The target is thioredoxin from Berkelbacteria bacterium.

Target sequence: MSHVTSVTDAEFSTKVLEASKTKPVVVDFWAEWCGPCVAMAPTLEAVSAQFSDQVSFYKHNVDEQPLSPQQYSVMSIPTLIFFKNGLPASQLVGLVEKETLIKQVEQLIG

Starting binder: GPNMSAEARFLRELEDGIEVWDVIVRLDGREARKEVRVKKDRLSELMSGKAKKPVWVEFKAMKDGEEVEVVGRALNPEQLVRVLLSQ

Co-folded model of the target and the binder:
């Protein structure tokens, strides 16, 4: 069972921005043919399973859904953007290790 | 500006519809040469000014002393130059 589900441009305001006012949200900006994005997927799944009660995790396909990556100035992938209180709070750019991701998620929770 | 250039030479196409190009970029005396992976037709569209959506390009770069794969965004040759030189 995957704890990282897709989010579209149309869903972004509701599932990411509004939802982050009560439960923080992490969005993975990615594409199917992106090698480092695919390499990061197992790490993201493991961390999402660990924190699913406290943080919601989404993936956003930049090939299919171009508006949100443009709005948040995503210039490379993978990029993780961490949302809290309706706003982007931090980001991680590029392939990251599990420990780095866990520390950032813990900081997001507070 | 006049001190910017991008040259791209097609190398091969992979079975999954990915093209590999040899790309040399220069900006104000800085230079980078990369093998760039890109979806079929997208680099030629970018270089000819016909890309209407972002072109995502994959290349190898150094991060903290390690070679890593990077996928960056470009809409035109100027952005391609900047993306390849930023790494």
């Amino acid at each position: 069972m995957s704890h990282v589900t897709s989010v579209t441009d149309a869903e972004f305001s509701t599932k990411v921005l509004e939802a982050s006012k009560t439960k923080p949200v992490v969005v993975d900006f990615w594409a199917e043919w992106c090698g480092p994005c695919v390499a990061m997927a197992p790490t993201l799944e493991a961390v999402s399973a660990q924190f699913s009660d406290q943080v919601s995790f989404y993936k956003h396909n930049v090939d299919e859904q171009p508006l949100s990556p443009q709005q948040y100035s995503v210039m490379s992938i993978p990029t993780l953007i961490f949302f809290k209180n309706g706003l982007p709070a931090s980001q991680l750019v590029g392939l990251v290790e599990k420990e780095t991701l866990i520390k950032q998620v813990e900081q997001l929770i507070g | 500006g006049p001190n910017m250039s991008a040259e791209a030479r097609f190398l091969r196409e992979l079975e999954d519809g990915i093209e590999v190009w040899d790309v040399i970029v220069r900006l104000d005396g800085r230079e980078a040469r990369k093998e760039v992976r890109v979806k079929k037709d997208r680099l030629s569209e970018l270089m000819s000014g016909k890309a209407k959506k972002p072109v995502w390009v994959e290349f190898k770069a150094m991060k903290d002393g390690e070679e890593v794969e990077v996928v960056g965004r470009a809409l035109n040759p100027e952005q391609l130059v900047r993306v390849l030189l930023s790494q």

All structures and effects on binding described here are computed predictions, and none has been measured.

## Trial 1: Lys63Leu

Lys63Leu, on strand 4 of the binder, lowers predicted affinity relative to the starting design. The lysine donates a hydrogen bond to the backbone of target Val93, which a leucine side chain cannot do. Losing that bond is a plausible cause, although the variant cannot be placed reliably enough to read its contacts.

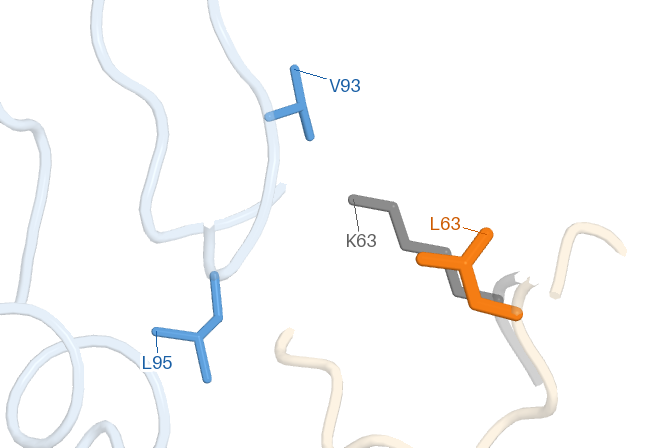
Lys63Leu near target Val93 and Leu95, with the old side chain in gray, the new one in orange and target residues in blue. Only one of the repeated predictions is pictured each time, with dashes for its possible hydrogen bonds; the discussion ignores those that don't recur across predictions.

## Trial 2: Ile18Phe/Val71Gln

With Ile18Phe/Val71Gln, the modelled interface deteriorates sharply. In the starting binder, Ile18 on strand 2 rests against target Trp33. Val71 on strand 5 sits against target Cys34, Pro36 and Ile77, and makes a backbone hydrogen bond with that isoleucine. The variant has no dependable binding mode. A polar amide may suit this nonpolar patch poorly, or the phenyl ring may crowd it.

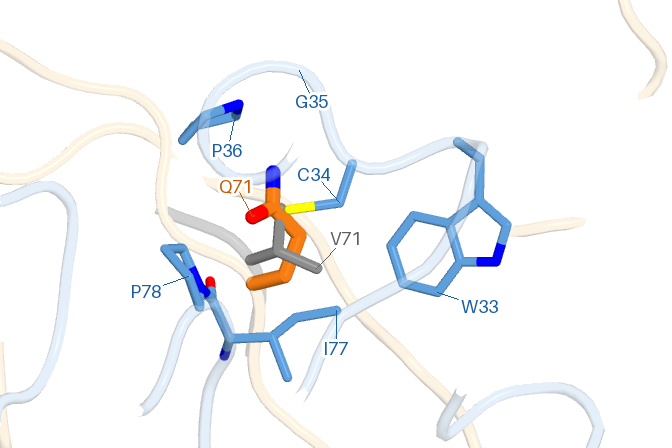
Val71Gln among target Trp33, Cys34, Pro36 and Ile77.

## Trial 3: Trp56Phe/Val71Thr

Predicted affinity is much lower for Trp56Phe/Val71Thr. Binder Trp56, on strand 4, spans target Trp33, Val62, Ser76 and Ile77. Phenylalanine offers less surface, while threonine keeps the shape of binder Val71 but swaps a methyl for a hydroxyl. Either could undermine nonpolar packing, but the new placement is uncertain and the two effects cannot be separated.

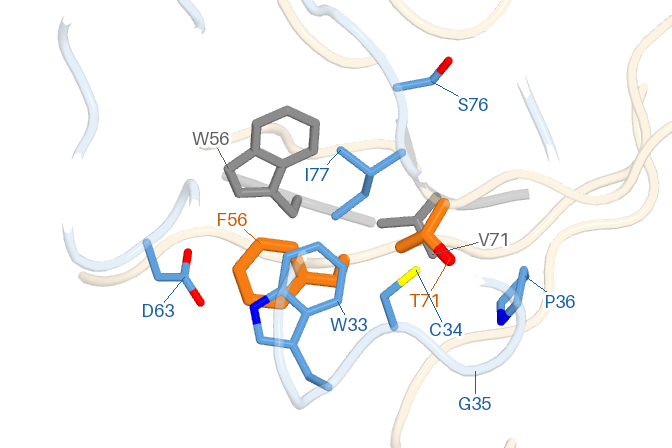
Trp56Phe and Val71Thr with target Trp33, Cys34, Pro36, Ser76 and Ile77.

## Trial 4: Lys39Phe/Glu69Asp

Lys39Phe/Glu69Asp gives lower predicted affinity. Binder Lys39, on strand 3, lies against target Trp33 and forms a salt bridge with target Asp63, while binder Glu69, on strand 5, touches target Pro36. Phenylalanine cannot supply the charge, and the shorter aspartate may not reach the proline. Both remain possibilities, since the variant has no trustworthy position on the target.

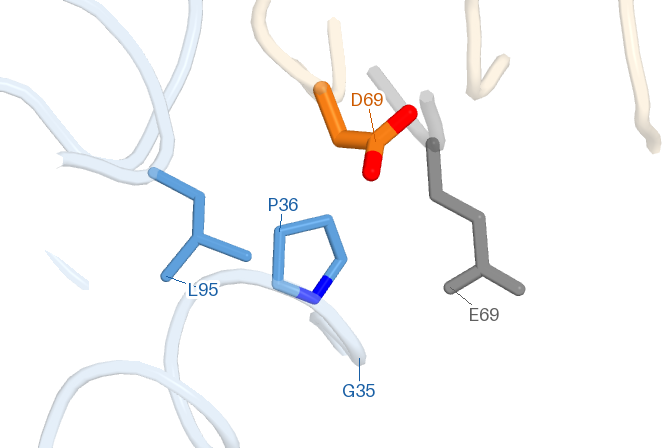
Glu69Asp beside target Gly35, Pro36 and Leu95.

## Trial 5: Glu35Arg

Glu35Arg leaves predicted affinity about the same. Neither side chain at this strand 3 position keeps a consistent contact with the target, which probably explains why a charge reversal is tolerated. Binder Trp56 picks up a contact with target Val74 without evident benefit, and the starting design remains the running best.

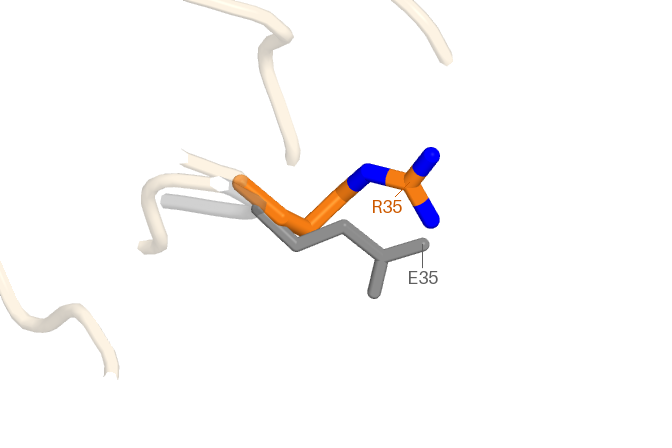
Glu35Arg on the binder, with no target residue near enough to be drawn.

## Trial 6: Glu58Trp

Glu58Trp greatly improves the modelled interface and becomes the running best. The glutamate, on strand 4, only grazes target Trp33, Gly35 and Pro36, whereas the tryptophan lies firmly against them. An aromatic ring, a glycine and a proline offer little to a carboxylate, so the gain likely comes from covering this largely nonpolar surface with a broad indole.

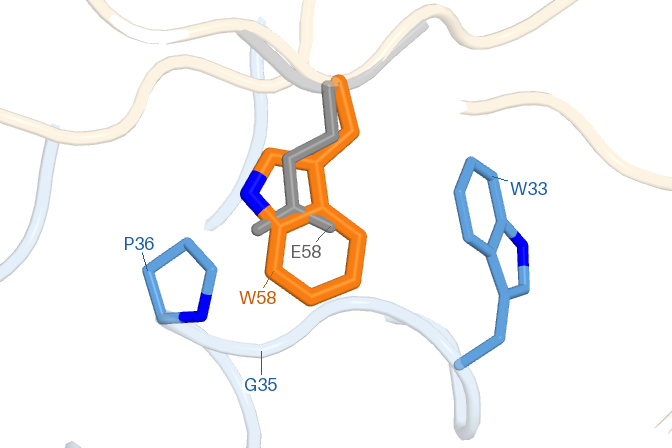
Glu58Trp next to target Trp33, Gly35 and Pro36.

## Trial 7: Ile18Tyr

Adding Ile18Tyr to the running best makes predicted affinity much lower. The tyrosine does not keep the isoleucine's contact with target Trp33, and the binder shifts. Its Lys39 leaves target Trp33 and Asp63, and its Trp56 leaves target Ser76. New contacts, including a hydrogen bond from binder Lys63 to the backbone of target Leu95, do not compensate. The ring may be too bulky for the original arrangement.

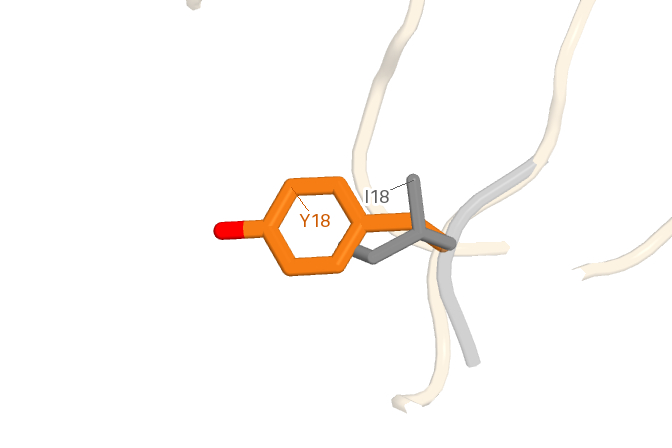
Ile18Tyr, with the old binder overlaid on the new pose and no target residue near enough to be drawn.

## Trial 8: Lys39Asn/Arg73Lys

The modelled interface deteriorates badly with Lys39Asn/Arg73Lys. Binder Arg73, on strand 5, lies against target Met75, and their backbones share a hydrogen bond. Lysine could in principle preserve that bond, but a neutral asparagine at binder position 39 cannot preserve the salt bridge to target Asp63. No reliable complex emerges, and neither mutation can be blamed alone.

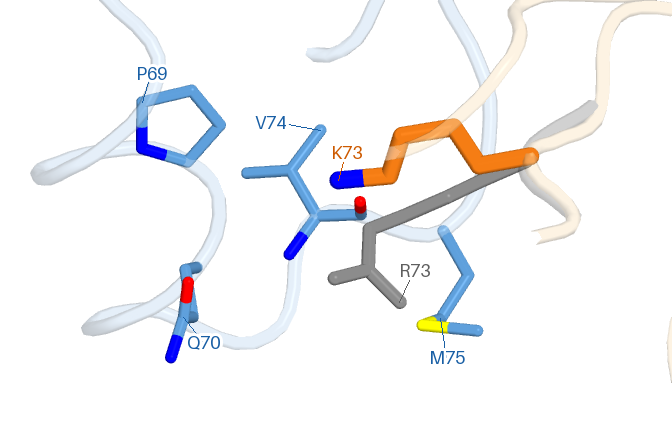
Arg73Lys overlaid on the earlier design's pose, near target Pro69, Gln70, Val74 and Met75.

## Trial 9: Trp56Tyr/Glu69Ile

Trp56Tyr/Glu69Ile lowers predicted affinity by a wide margin. In the running best, binder Trp56 contacts target Trp33, Val62 and the stretch from Val74 to Ile77. A smaller ring ending in a hydroxyl may fill that space poorly, and isoleucine also changes the side chain facing target Pro36. The variant's placement is too uncertain to show what either does.

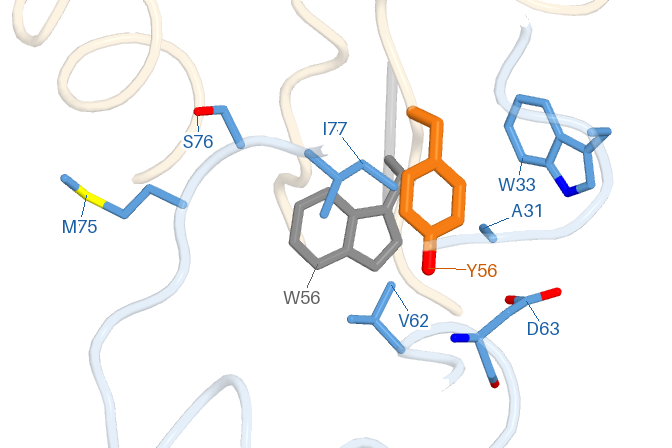
Trp56Tyr amid target Trp33, Val62, Asp63, Met75, Ser76 and Ile77.

## Trial 10: Ile18Val/Arg73Leu

For Ile18Val/Arg73Leu, predicted affinity is far lower. Binder Leu73 keeps the backbone bond to target Met75 and touches both it and target Val74, but binder Val18 loses hold of target Trp33. The binder moves, gaining a hydrogen bond from its Trp56 to target Asp63 and a contact from its Leu75 to target Gln70.

As with Ile18Tyr, binder Lys39 parts from target Trp33 and Asp63. The shared pattern suggests that position 18 helps set the binder's orientation, though Arg73Leu may contribute here.

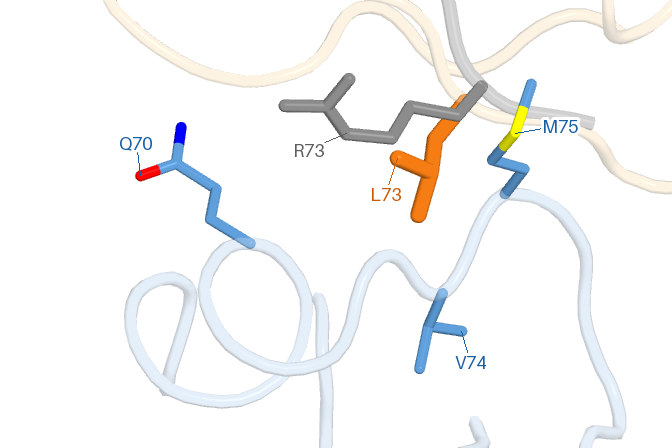
Arg73Leu alongside target Gln70, Val74 and Met75.

## Trial 11: Lys53Met/Leu75Asp

Predicted affinity is higher with Lys53Met/Leu75Asp, and both loop mutations join Glu58Trp in the running best. Binder Lys53 only brushes target Asp63, whereas the methionine settles against target Pro66, a reasonable partner for a flexible nonpolar chain. Binder position 75 has no lasting target contact before or after. The proline contact is the visible explanation, but the pair does not isolate it.

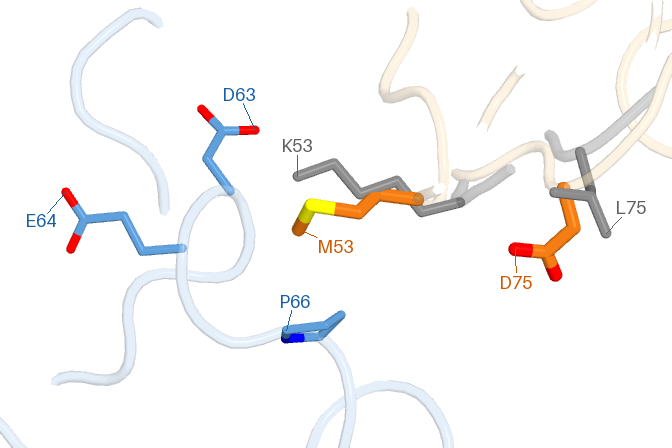
Lys53Met and Leu75Asp, with target Asp63, Glu64 and Pro66.

## Trial 12: Met53Arg

Met53Arg makes no appreciable difference to predicted affinity, so methionine stays. The arginine gives up the contact with target Pro66 and instead donates a hydrogen bond to the backbone of target Asp63. This binder loop appears able to use either a nonpolar or a polar interaction to similar effect.

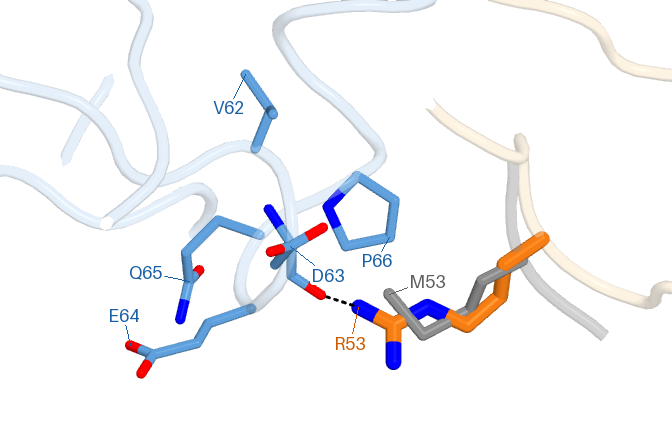
Met53Arg near the target segment from Val62 to Pro66.

## Trial 13: Ile18Leu/Gly72Ala

The modelled interface improves with Ile18Leu/Gly72Ala, and both are carried forward. Leucine keeps the contact with target Trp33, and binder Trp56 and Val71 gain contacts with that ring relative to the previous running best. Binder Ala72, on strand 5, only skims target Met75 and Ser76, as the glycine does. Leucine's different branching may allow closer packing, or alanine may stiffen the strand, but neither is tested alone.

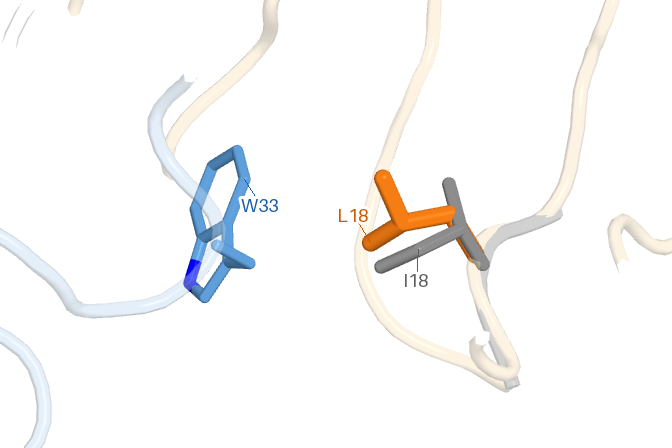
Ile18Leu beside target Trp33.

## Trial 14: Val71Trp

Val71Trp sends predicted affinity much lower. The tryptophan retains contacts with target Trp33, Cys34 and Ile77, including the backbone bond, but loses target Pro36. Binder Leu18 and Trp58 also come away from target Trp33, and binder Trp56 from target Val74. The large ring seems to pry its neighbours off a surface where valine fits neatly.

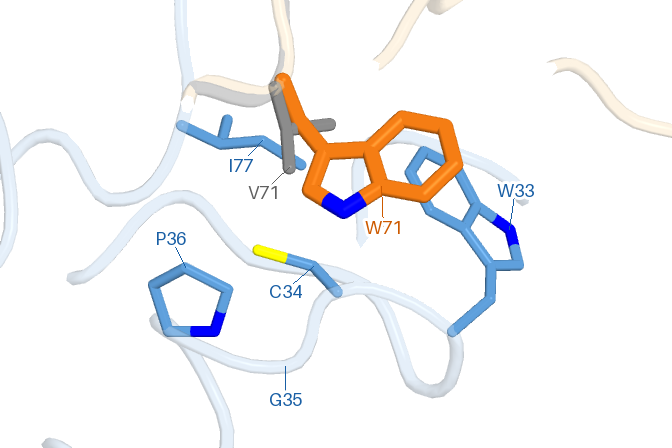
Val71Trp with target Trp33, Cys34, Gly35, Pro36 and Ile77.

## Trial 15: Lys39Arg/Met53Arg

With Lys39Arg/Met53Arg, predicted affinity is essentially unchanged, and the running best stands. Binder Arg39 reproduces the lysine's contact with target Trp33 and its salt bridge to target Asp63. Binder Arg53 again trades target Pro66 for a hydrogen bond to the Asp63 backbone, apparently an even exchange.

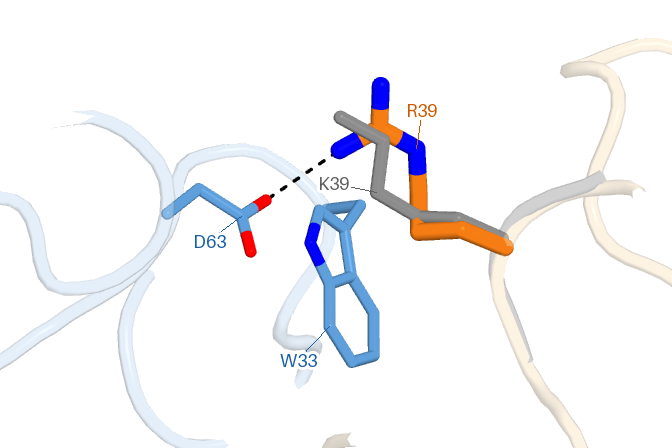
Lys39Arg, from the double mutant, with target Trp33 and Asp63.

## Trial 16: Lys39Arg

Lys39Arg alone also holds predicted affinity level and is not kept. The interactions with target Trp33 and Asp63 persist, suggesting that either long, positively charged side chain will serve. This also argues against a gain and a loss cancelling out in the previous trial.

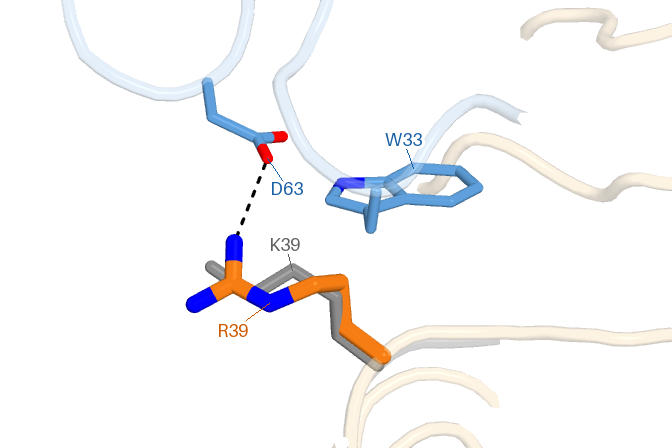
The single mutation Lys39Arg beside target Trp33 and Asp63.

## Trial 17: Trp56Tyr

Trp56Tyr by itself makes the modelled interface deteriorate severely. The tryptophan reaches across target Trp33, Val62, Val74, Met75, Ser76 and Ile77, while the tyrosine variant has no convincing placement. This time the loss belongs to binder position 56 alone, probably because a phenol cannot match the indole's size and shape.

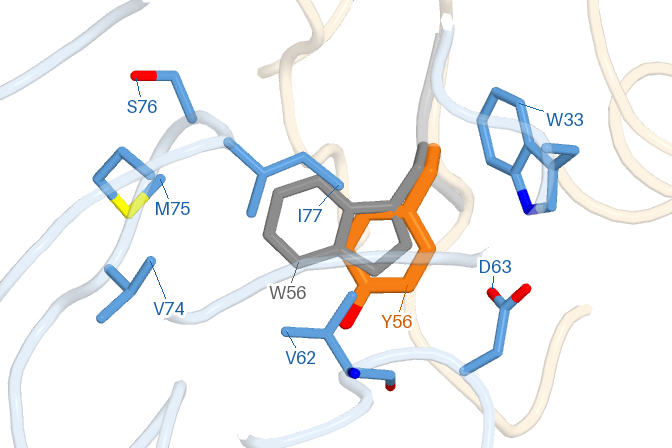
Trp56Tyr overlaid on the earlier design's pose, among target Trp33, Val62, Asp63 and Val74 through Ile77.

## The overall best design

The best design is the one from trial 13, carrying Ile18Leu/Lys53Met/Glu58Trp/Gly72Ala/Leu75Asp. Its predicted affinity is much higher than that of the starting design, and its interface is modelled with confidence.

Final binder: GPNMSAEARFLRELEDGLEVWDVIVRLDGREARKEVRVKKDRLSELMSGKAKMPVWVWFKAMKDGEEVEVVARADNPEQLVRVLLSQ

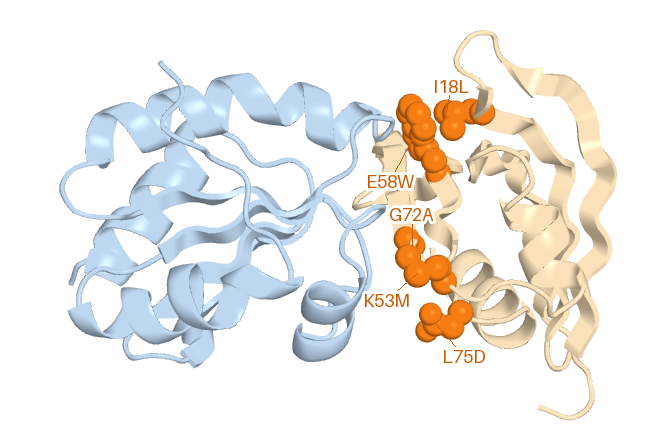
The final complex, with the target in pale blue, the binder in pale orange and side chains that differ from the start as orange spheres.

## What this target wants from a binder

The predictions favor well-fitted nonpolar side chains around target Trp33. On the binder, that means tryptophan at 56, another tryptophan at 58 extending over target Gly35 and Pro36, leucine or isoleucine at 18, and a compact valine at 71.

Around this cluster, binder Val71 and Arg73 pair their backbones with target Ile77 and Met75, and binder Glu69 touches target Pro36. Lysine or arginine at binder position 39 supplies the salt bridge to target Asp63. Methionine and arginine do about equally well at binder position 53, and lysine is favored over leucine at 63.

The predictions disfavor tyrosine at binder positions 18 and 56 and tryptophan at 71. Polar residues at 71, uncharged residues at 39 and replacements at 69 or 73 also look risky, though they appear only in double mutants. Aromatic bulk seems to pay where a side chain scarcely reaches a nonpolar patch, and to cost predicted affinity where the packing is already close.